# Shaping a minibinder against VapC

The starting design is a helical minibinder of 92 residues, set against a largely helical face of the tRNA(fMet)-specific endonuclease VapC from Caulobacteraceae. All structures and binding effects here are computed predictions, not measurements.

Target sequence: MLDTNVAIHLRDGDAVIDARVDALSPPLLLSIVSRVELEADLGRLDASAGDRRARLNALLDAVPVLPFGSAEAQTYRAIIETCGFSRRKVLDRMIAAQAITAGATLVTRNGDDFRDIPGLKLLEW

Starting binder sequence: GEEEAIRRIREKREREGFKNFAEAFEGVFDVYMEYLRENGIDFFDAFSDDYPSKVNEEEIASDLFAAFDALEENDQEAYAEAFLRALIKIAQ

Computed backbone of the complex, before any changes:
């Protein structure tokens, strides 16, 4: 599963991130939370957003987007019970809950945001 | 404000009839993004370390857990409203 930051760089055509993603074993996965964040990030961009919109659409068409349901909510509750609630980590921990529930490794460039979560498999770039 | 956002999510559910909880999730964020825009709040700033929060984190967590309880009870209306309340508190 790609975290939102990696997905943003992939949307933006970052050659290093493209090569690293190409070296991964399928399947690639996205969180529904990352979809919301990608849309929010694109909305912050000025007139240059048109190419990035097309790239975002292609990404969302190519990579399955995982929903956030009861199993993910139970996993998220367990994370909060272990780590304590943190306002700033709400979205990242929802993404982590989806990765844990799916048995997927979370790929991130910001491992500090995720290292405290029990049962989360990380690949840090 | 918050009451207007709650009214909007109720109307959205009544008009569209969310097919599943994934659509409810997305609908909540659509209304939340409108709330943020109307209040001049950046989506990512609301989750940042330096955001000047006015609300006790326990109250935010309580609303999130209420949303997850509603999810387990298959209650889309309660889920959408509780989740939206939690998100709005994050931005307060």
């Amino acid at each position: 599963m790609l975290d939102t930051n990696v997905a943003i760089h992939l949307r933006d055509g970052d050659a290093v991130i493209d090569a690293r993603v190409d070296a991964l074993s399928p399947p690639l996965l996205l969180s529904i939370v990352s979809r919301v964040e990608l849309e929010a990030d694109l909305g912050r961009l000025d007139a240059s957003a048109g190419d990035r919109r097309a790239r975002l659409n292609a990404l969302l068409d190519a990579v399955p987007v995982l929903p956030f349901g009861s199993a993910e909510a139970q996993t998220y509750r367990a994370i909060i019970e272990t780590c304590g609630f943190s306002r700033r980590k709400v979205l990242d921990r929802m993404i982590a809950a989806q990765a844990i529930t799916a048995g997927a490794t979370l790929v991130t460039r910001n491992g500090d945001d995720f290292r405290d979560i029990p049962g989360l498999k990380l690949l840090e770039w | 404000g918050e009451e207007e956002a709650i009214r909007r999510i109720r109307e959205k559910r009544e008009r569209e009839g969310f097919k599943n909880f994934a659509e409810a999730f997305e609908g909540v964020f659509d209304v939340y993004m409108e709330y943020l825009r109307e209040n001049g709040i950046d989506f990512f700033d609301a989750f940042s370390d330096d955001y000047p929060s006015k609300v006790n984190e326990e109250e935010i967590a309580s609303d999130l857990f209420a949303a997850f309880d509603a999810l387990e009870e298959n209650d889309q209306e309660a889920y959408a409203e509780a989740f939206l309340r939690a998100l709005i508190k994050i931005a307060q």

The binder's second and third helices cover the target from Ile32 to Arg44, while its fourth helix runs past target Phe68, Arg77 and Phe85. The binder's third helix and the following loop also meet target Arg87 and Arg88. Each trial mutates the best design so far, called the incumbent.

## Trial 1

Would L64F with I90E be predicted to bind better or worse than the starting design? Far worse, so neither mutation is kept.

Binder Leu64, in the fourth helix, and Ile90, in the fifth, both originally touch target Val90. The variant cannot be placed reliably, so its contacts are unknown. A bulky ring may crowd this patch, or a carboxylate may be costly to bury there.

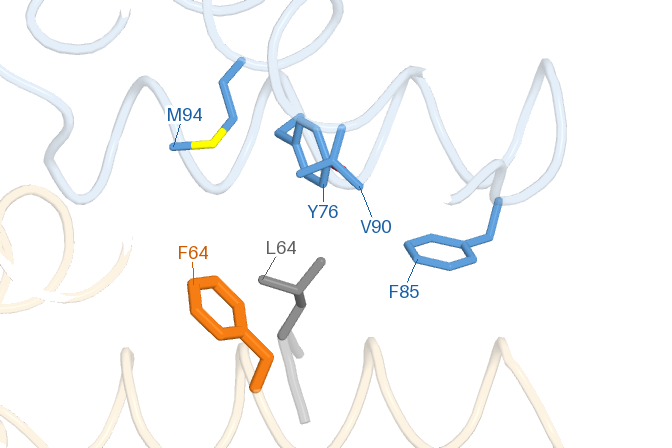
L64F is shown with the old side chain in gray, the new one in orange, and target Tyr76, Phe85, Val90 and Met94 in blue. The close-ups each come from a single predicted structure, whose polar contacts are dashed; a bond that most other predictions lack is treated as absent in the text.

## Trial 2

What is the predicted effect of F43R on binding? Neutral, and the incumbent stays.

In the binder's third helix, Phe43 lies against target Val36, Glu37, Ala40 and Leu91. Arginine instead forms salt bridges with target Glu37 and Asp41, while binder Asp42 loses its bridge to target Arg44. This partly acidic patch seems to accept charge pairing in exchange for hydrophobic packing.

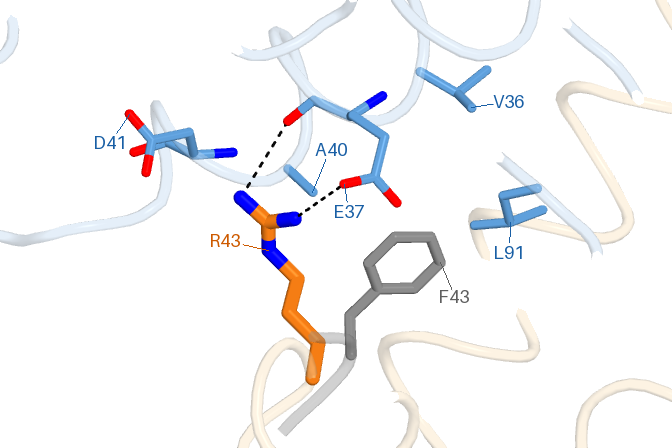
F43R appears with target Val36, Glu37, Ala40, Asp41 and Leu91.

## Trial 3

How would you rate A46D as a change to binding? Very harmful, the prediction says, and it is dropped.

Binder Ala46, in the third helix, makes a backbone hydrogen bond to target Arg87. An aspartate near an arginine sounds attractive, yet no dependable bound arrangement emerges. Perhaps this close approach needs a small side chain, or aspartate destabilizes the helix.

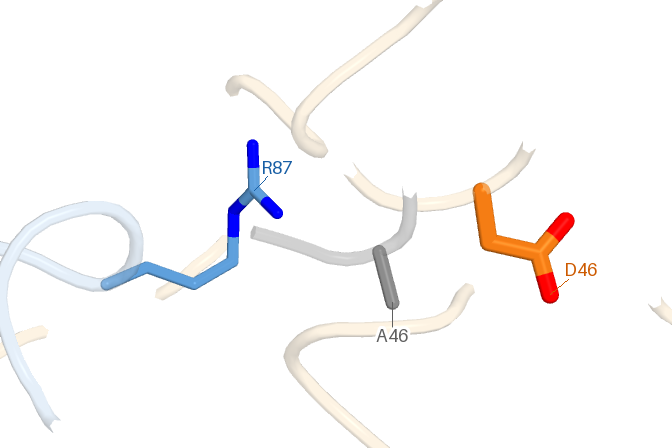
A46D is overlaid on the earlier design's pose, beside target Arg87.

## Trial 4

Would the F68N variant bind better or worse than the incumbent? Neither: its predicted binding is about the same, and it is not adopted.

The binder's Phe68, in the fourth helix, touches the target's Phe68, Ala73, Tyr76 and Arg77. The smaller, polar asparagine keeps only Ala73. Binder Leu71 picks up target Phe68, which may help offset the missing ring.

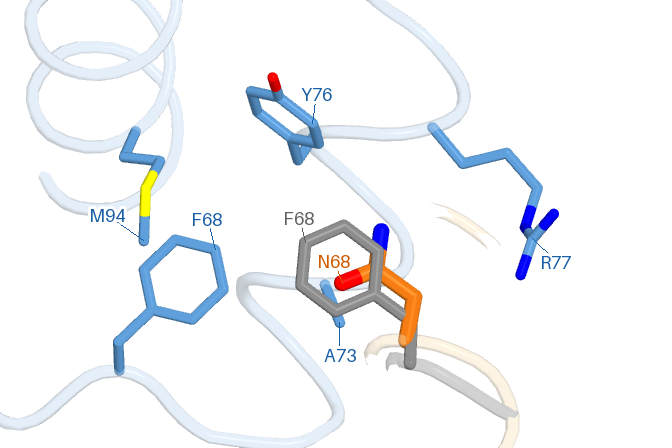
F68N is drawn with target Phe68, Ala73, Tyr76, Arg77 and Met94.

## Trial 5

What is the effect of L64I with I90S on computed binding? Neutral, leaving the incumbent in place.

Binder Ile64 keeps target Phe85 and trades Val90 for Tyr76. Binder Ser90 only grazes target Arg87, where isoleucine rested on both Arg87 and Val90. These positions evidently allow some change, so the loss in trial 1 probably reflects the particular bulk or charge introduced.

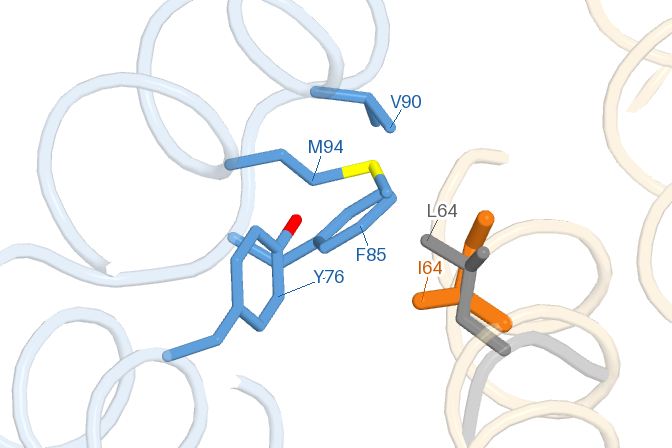
L64I is seen among target Tyr76, Phe85, Val90 and Met94.

## Trial 6

How does F29E with F68H rate? Strongly harmful to predicted binding, and both are discarded.

In the binder's second helix, Glu29 still lies on target Val36, putting a charge where phenylalanine offered a nonpolar face. Binder His68 retains target Phe68, Ala73 and Tyr76 but loses Arg77. Since that binder position tolerates asparagine, suspicion falls on Glu29, though it is not tested alone.

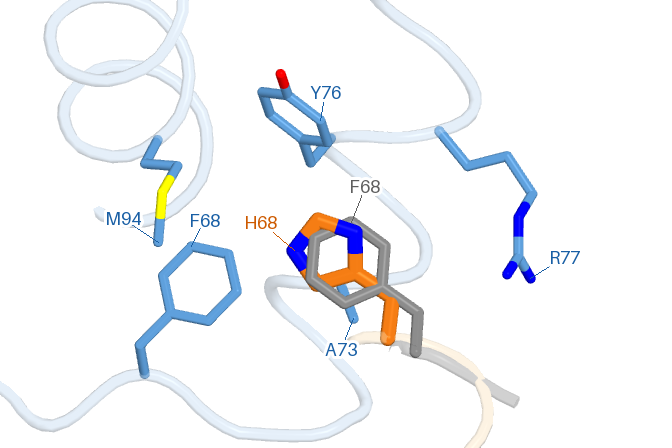
F68H is shown with target Phe68, Ala73, Tyr76, Arg77 and Met94.

## Trial 7

Would F65L bind better or worse than the incumbent? Better, by prediction, and this variant becomes the incumbent.

In the binder's fourth helix, leucine rests on target Arg77 and Ile80 as phenylalanine did, without the backbone hydrogen bond to Arg77. Nearby, binder Leu64 shifts from target Phe85 to Tyr76. A smaller hydrophobic side chain may let the helix settle more comfortably, but the contacts offer no clear explanation.

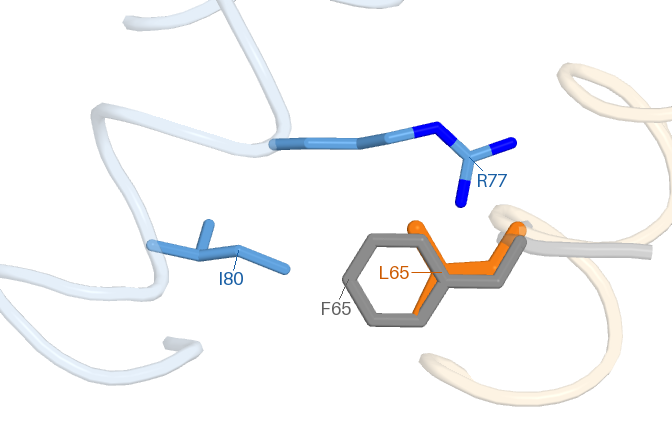
F65L appears beside target Arg77 and Ile80.

## Trial 8

What effect do F25L and F43V together have on modelled binding? Strongly negative, so neither carries forward.

In the incumbent, binder Phe25 reaches from the second helix across target Ile32, Val33 and Val36; leucine reaches only Ile32. Binder Val43 makes no lasting contact, giving up target Glu37, Ala40 and Leu91 without the salt bridges that arginine supplied. Both shorter side chains plausibly contribute by uncovering the same target helix.

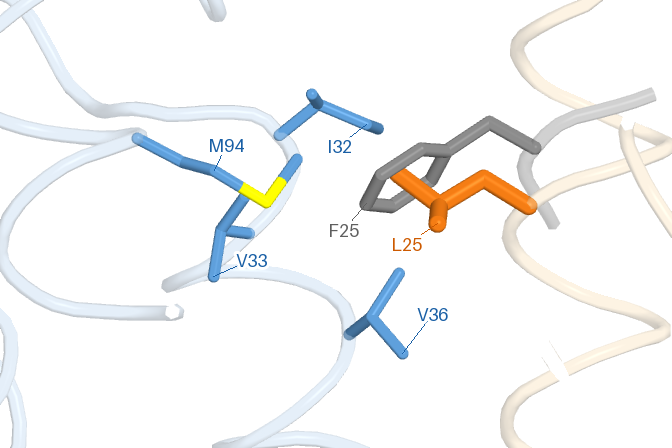
F25L is drawn with target Ile32, Val33, Val36 and Met94.

## Trial 9

How would you rate F47V with L71V? Very harmful to expected binding, and the incumbent stands.

Binder Phe47, in the third helix, leans on target Arg88 and Leu91, which valine scarcely reaches. In the binder's fourth helix, Val71 touches target Gly69 and Ser70, whereas leucine touched Phe68 and Gly69. Lost hydrophobic coverage is a likely cause, though the blame cannot be divided.

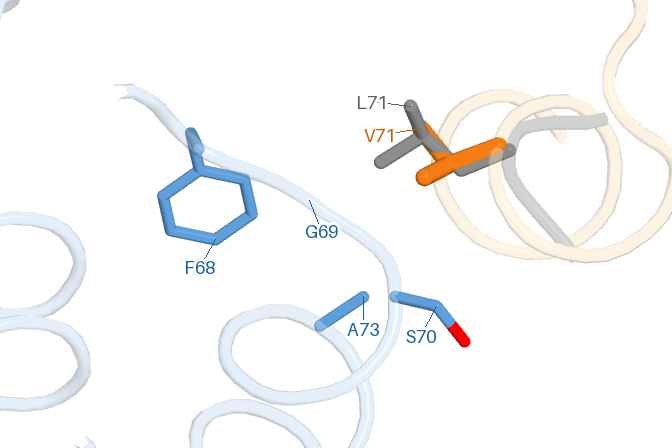
L71V is seen with target Phe68, Gly69, Ser70 and Ala73.

## Trial 10

Would A22S with A61K bind better or worse than the incumbent? Better, as computed, so both join F65L in the new incumbent.

Binder position 22, in the second helix, only brushes target Ile32 and Pro67 before and after. Binder Lys61, in the fourth helix, meets target Phe85 as alanine did. Target Arg87 gains a backbone hydrogen bond with binder Tyr51 and loses those with Ser48 and Glu57. Lysine's long, positively tipped chain may suit an aromatic neighbor, but neither mutation can be credited separately.

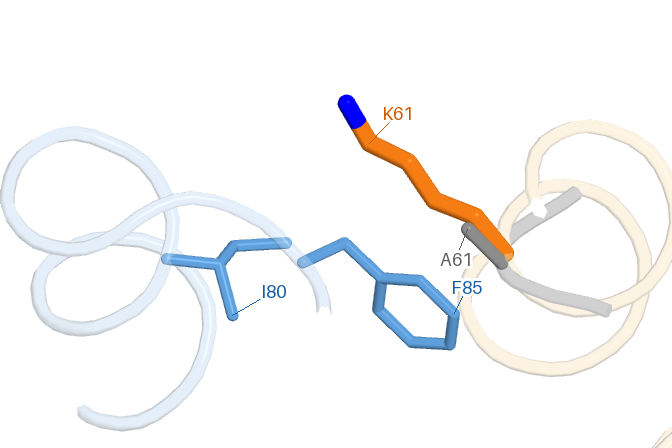
A61K is shown near target Ile80 and Phe85.

## Trial 11

What is the predicted effect of S48D on binding? Neutral, so serine stays.

Ser48, in a binder loop, skims target Arg87 and Arg88. Aspartate makes a backbone hydrogen bond to Arg87 but no salt bridge. Binder Glu57 regains its hydrogen bond to that arginine while Tyr51 loses its own, apparently an even exchange.

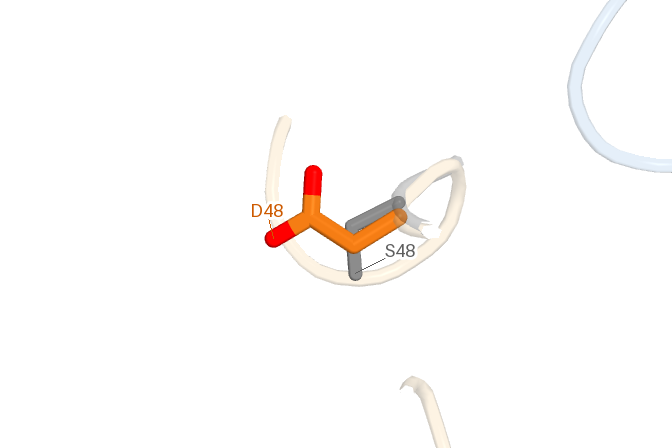
S48D is shown with no target residue close enough to draw.

## Trial 12

How does S53N rate as a change to predicted binding? Neutral, most likely, and it is not kept.

Ser53, also in a binder loop, already touches target Arg87. Asparagine preserves that contact and adds a hydrogen bond. Such a bond can earn little when it merely replaces bonds to water, which may be the case here.

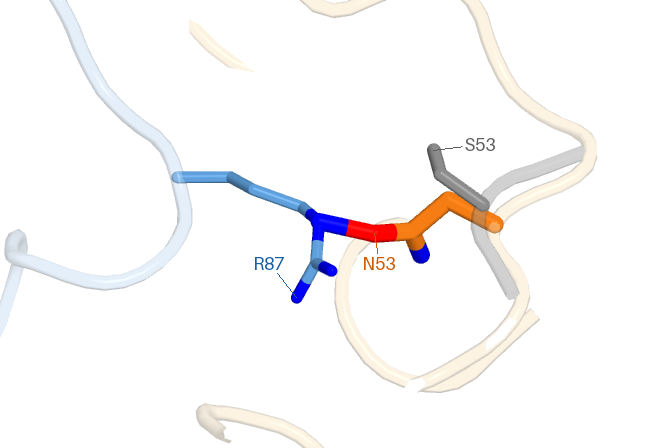
S53N appears beside target Arg87.

## Trial 13

Would S48D with V55G bind better or worse? Neither: it is predicted to roughly match the incumbent, which remains.

Binder Asp48 hardly reaches target Arg88. Binder Val55, a loop residue, has no consistent partner, whereas glycine there makes a backbone hydrogen bond to target Arg87. That arginine also gains a salt bridge with binder Glu57 and loses its bond with Tyr51, again suggesting interchangeable polar arrangements.

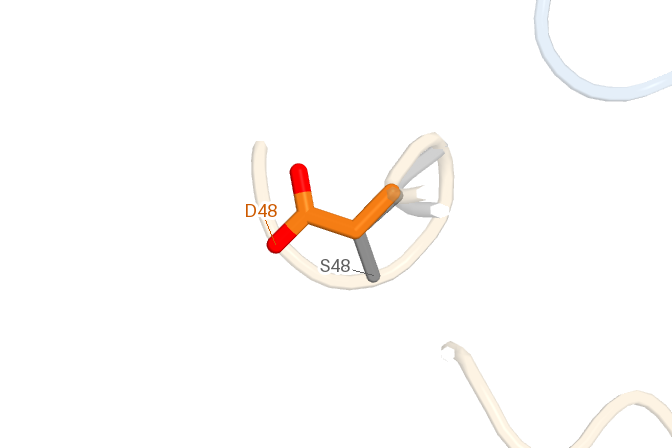
S48D is pictured alone, with no target residue within drawing range.

## Trial 14

What is the effect of K61A with L65F on computed binding? Negative, so Lys61 and Leu65 stay.

These reversions leave only A22S on the starting design. Binder Ala61 still meets target Phe85, and Phe65 touches target Tyr76, Arg77 and Ile80, where the incumbent's leucine touches just Arg77. Broader contact is therefore no guarantee of improvement, and binder Ser22 alone does not reproduce the incumbent's advantage.

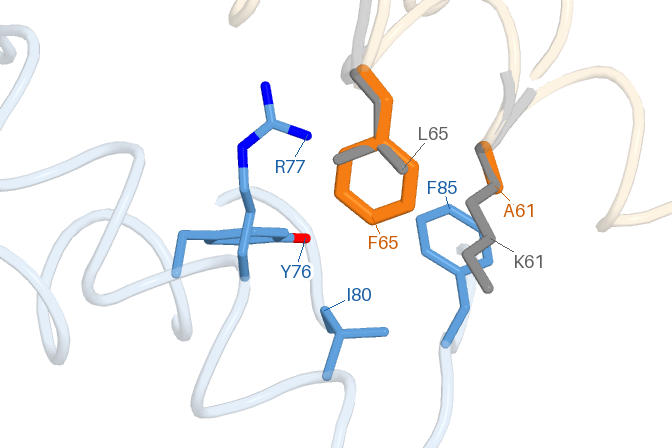
L65F and K61A are drawn with target Tyr76, Arg77, Ile80 and Phe85.

## Trial 15

How would you rate S53F? Neutral for predicted binding, and the incumbent is unchanged.

Phenylalanine in this binder loop lies against target Arg87, just as serine does. A ring can pair favorably with arginine, but serine, asparagine and phenylalanine all fare alike here, suggesting that the side chain matters little.

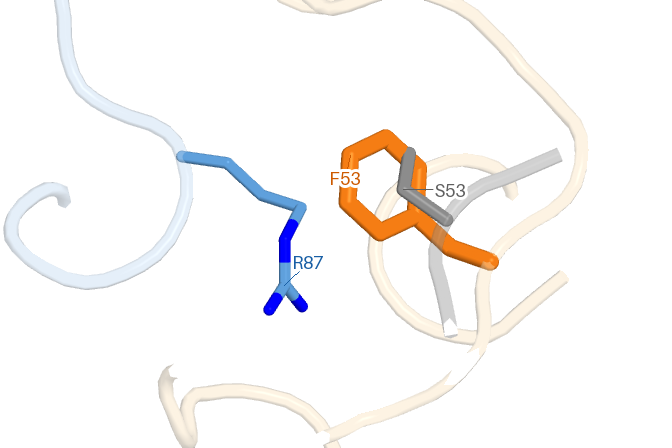
S53F is seen next to target Arg87.

## Trial 16

Would F25I bind better or worse than the incumbent? Worse, according to the prediction, so phenylalanine is retained.

Binder Ile25 keeps target Ile32 but loses Val33 and Val36, as leucine does in trial 8. New contacts from binder Glu26 to target Ile32 and from binder Phe29 to target Leu91 apparently fail to compensate. This single mutation suggests that the ring's reach matters beyond simple hydrophobicity.

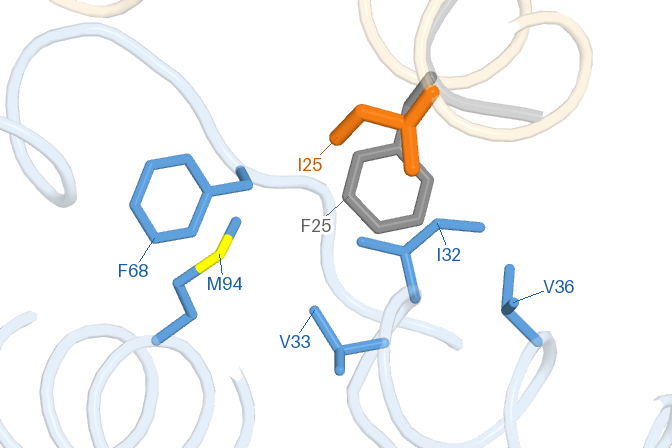
F25I is shown with target Ile32, Val33, Val36, Phe68 and Met94.

## What this target wants

The best design overall comes from trial 10 and carries A22S, A61K and F65L. It is predicted to bind far better than the start, with a confidently modelled interface.

Final binder sequence: GEEEAIRRIREKREREGFKNFSEAFEGVFDVYMEYLRENGIDFFDAFSDDYPSKVNEEEIKSDLLAAFDALEENDQEAYAEAFLRALIKIAQ

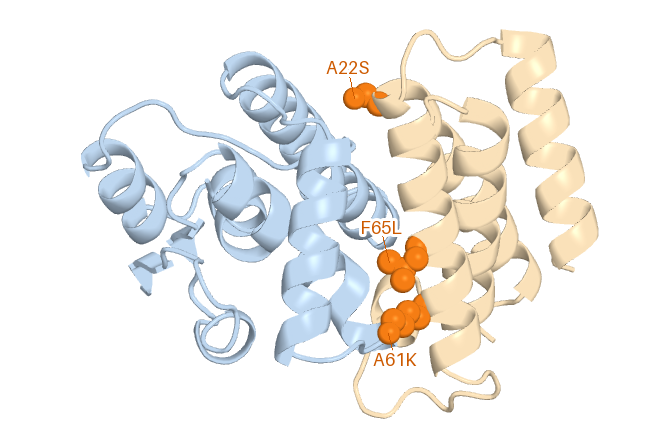
The whole final complex shows the target in pale blue, the binder in pale orange, and side chains that differ from the start as orange spheres.

The predictions favor broad hydrophobic coverage of target Ile32, Val33, Val36 and Leu91, supplied by binder Phe25, Phe29, Phe43 and Phe47. The case for a ring is most direct at position 25, while that for 29 and 47 rests on paired mutations. Position 43 also accepts arginine, which reaches the target's acidic residues.

Along the binder's fourth helix, they favor leucine over phenylalanine at 65, and lysine at 61 in company with serine at 22. Binder Glu26, Asp42 and Asp49 pair with target Arg35, Arg44 and Arg88 respectively, and binder Asp69 and Glu72 with target Arg77, though none of these acids is mutated. Binder positions 48, 53 and 68 tolerate change, and extra hydrogen bonds around target Arg87 bring no clear predicted gain.

In the binder, the predictions argue against aspartate in place of Ala46 and isoleucine in place of Phe25. Less certainly, because the mutations come in pairs, they also argue against glutamate at 29 or 90, where it would face target valines, and against shrinking Phe43 or Phe47 to valine.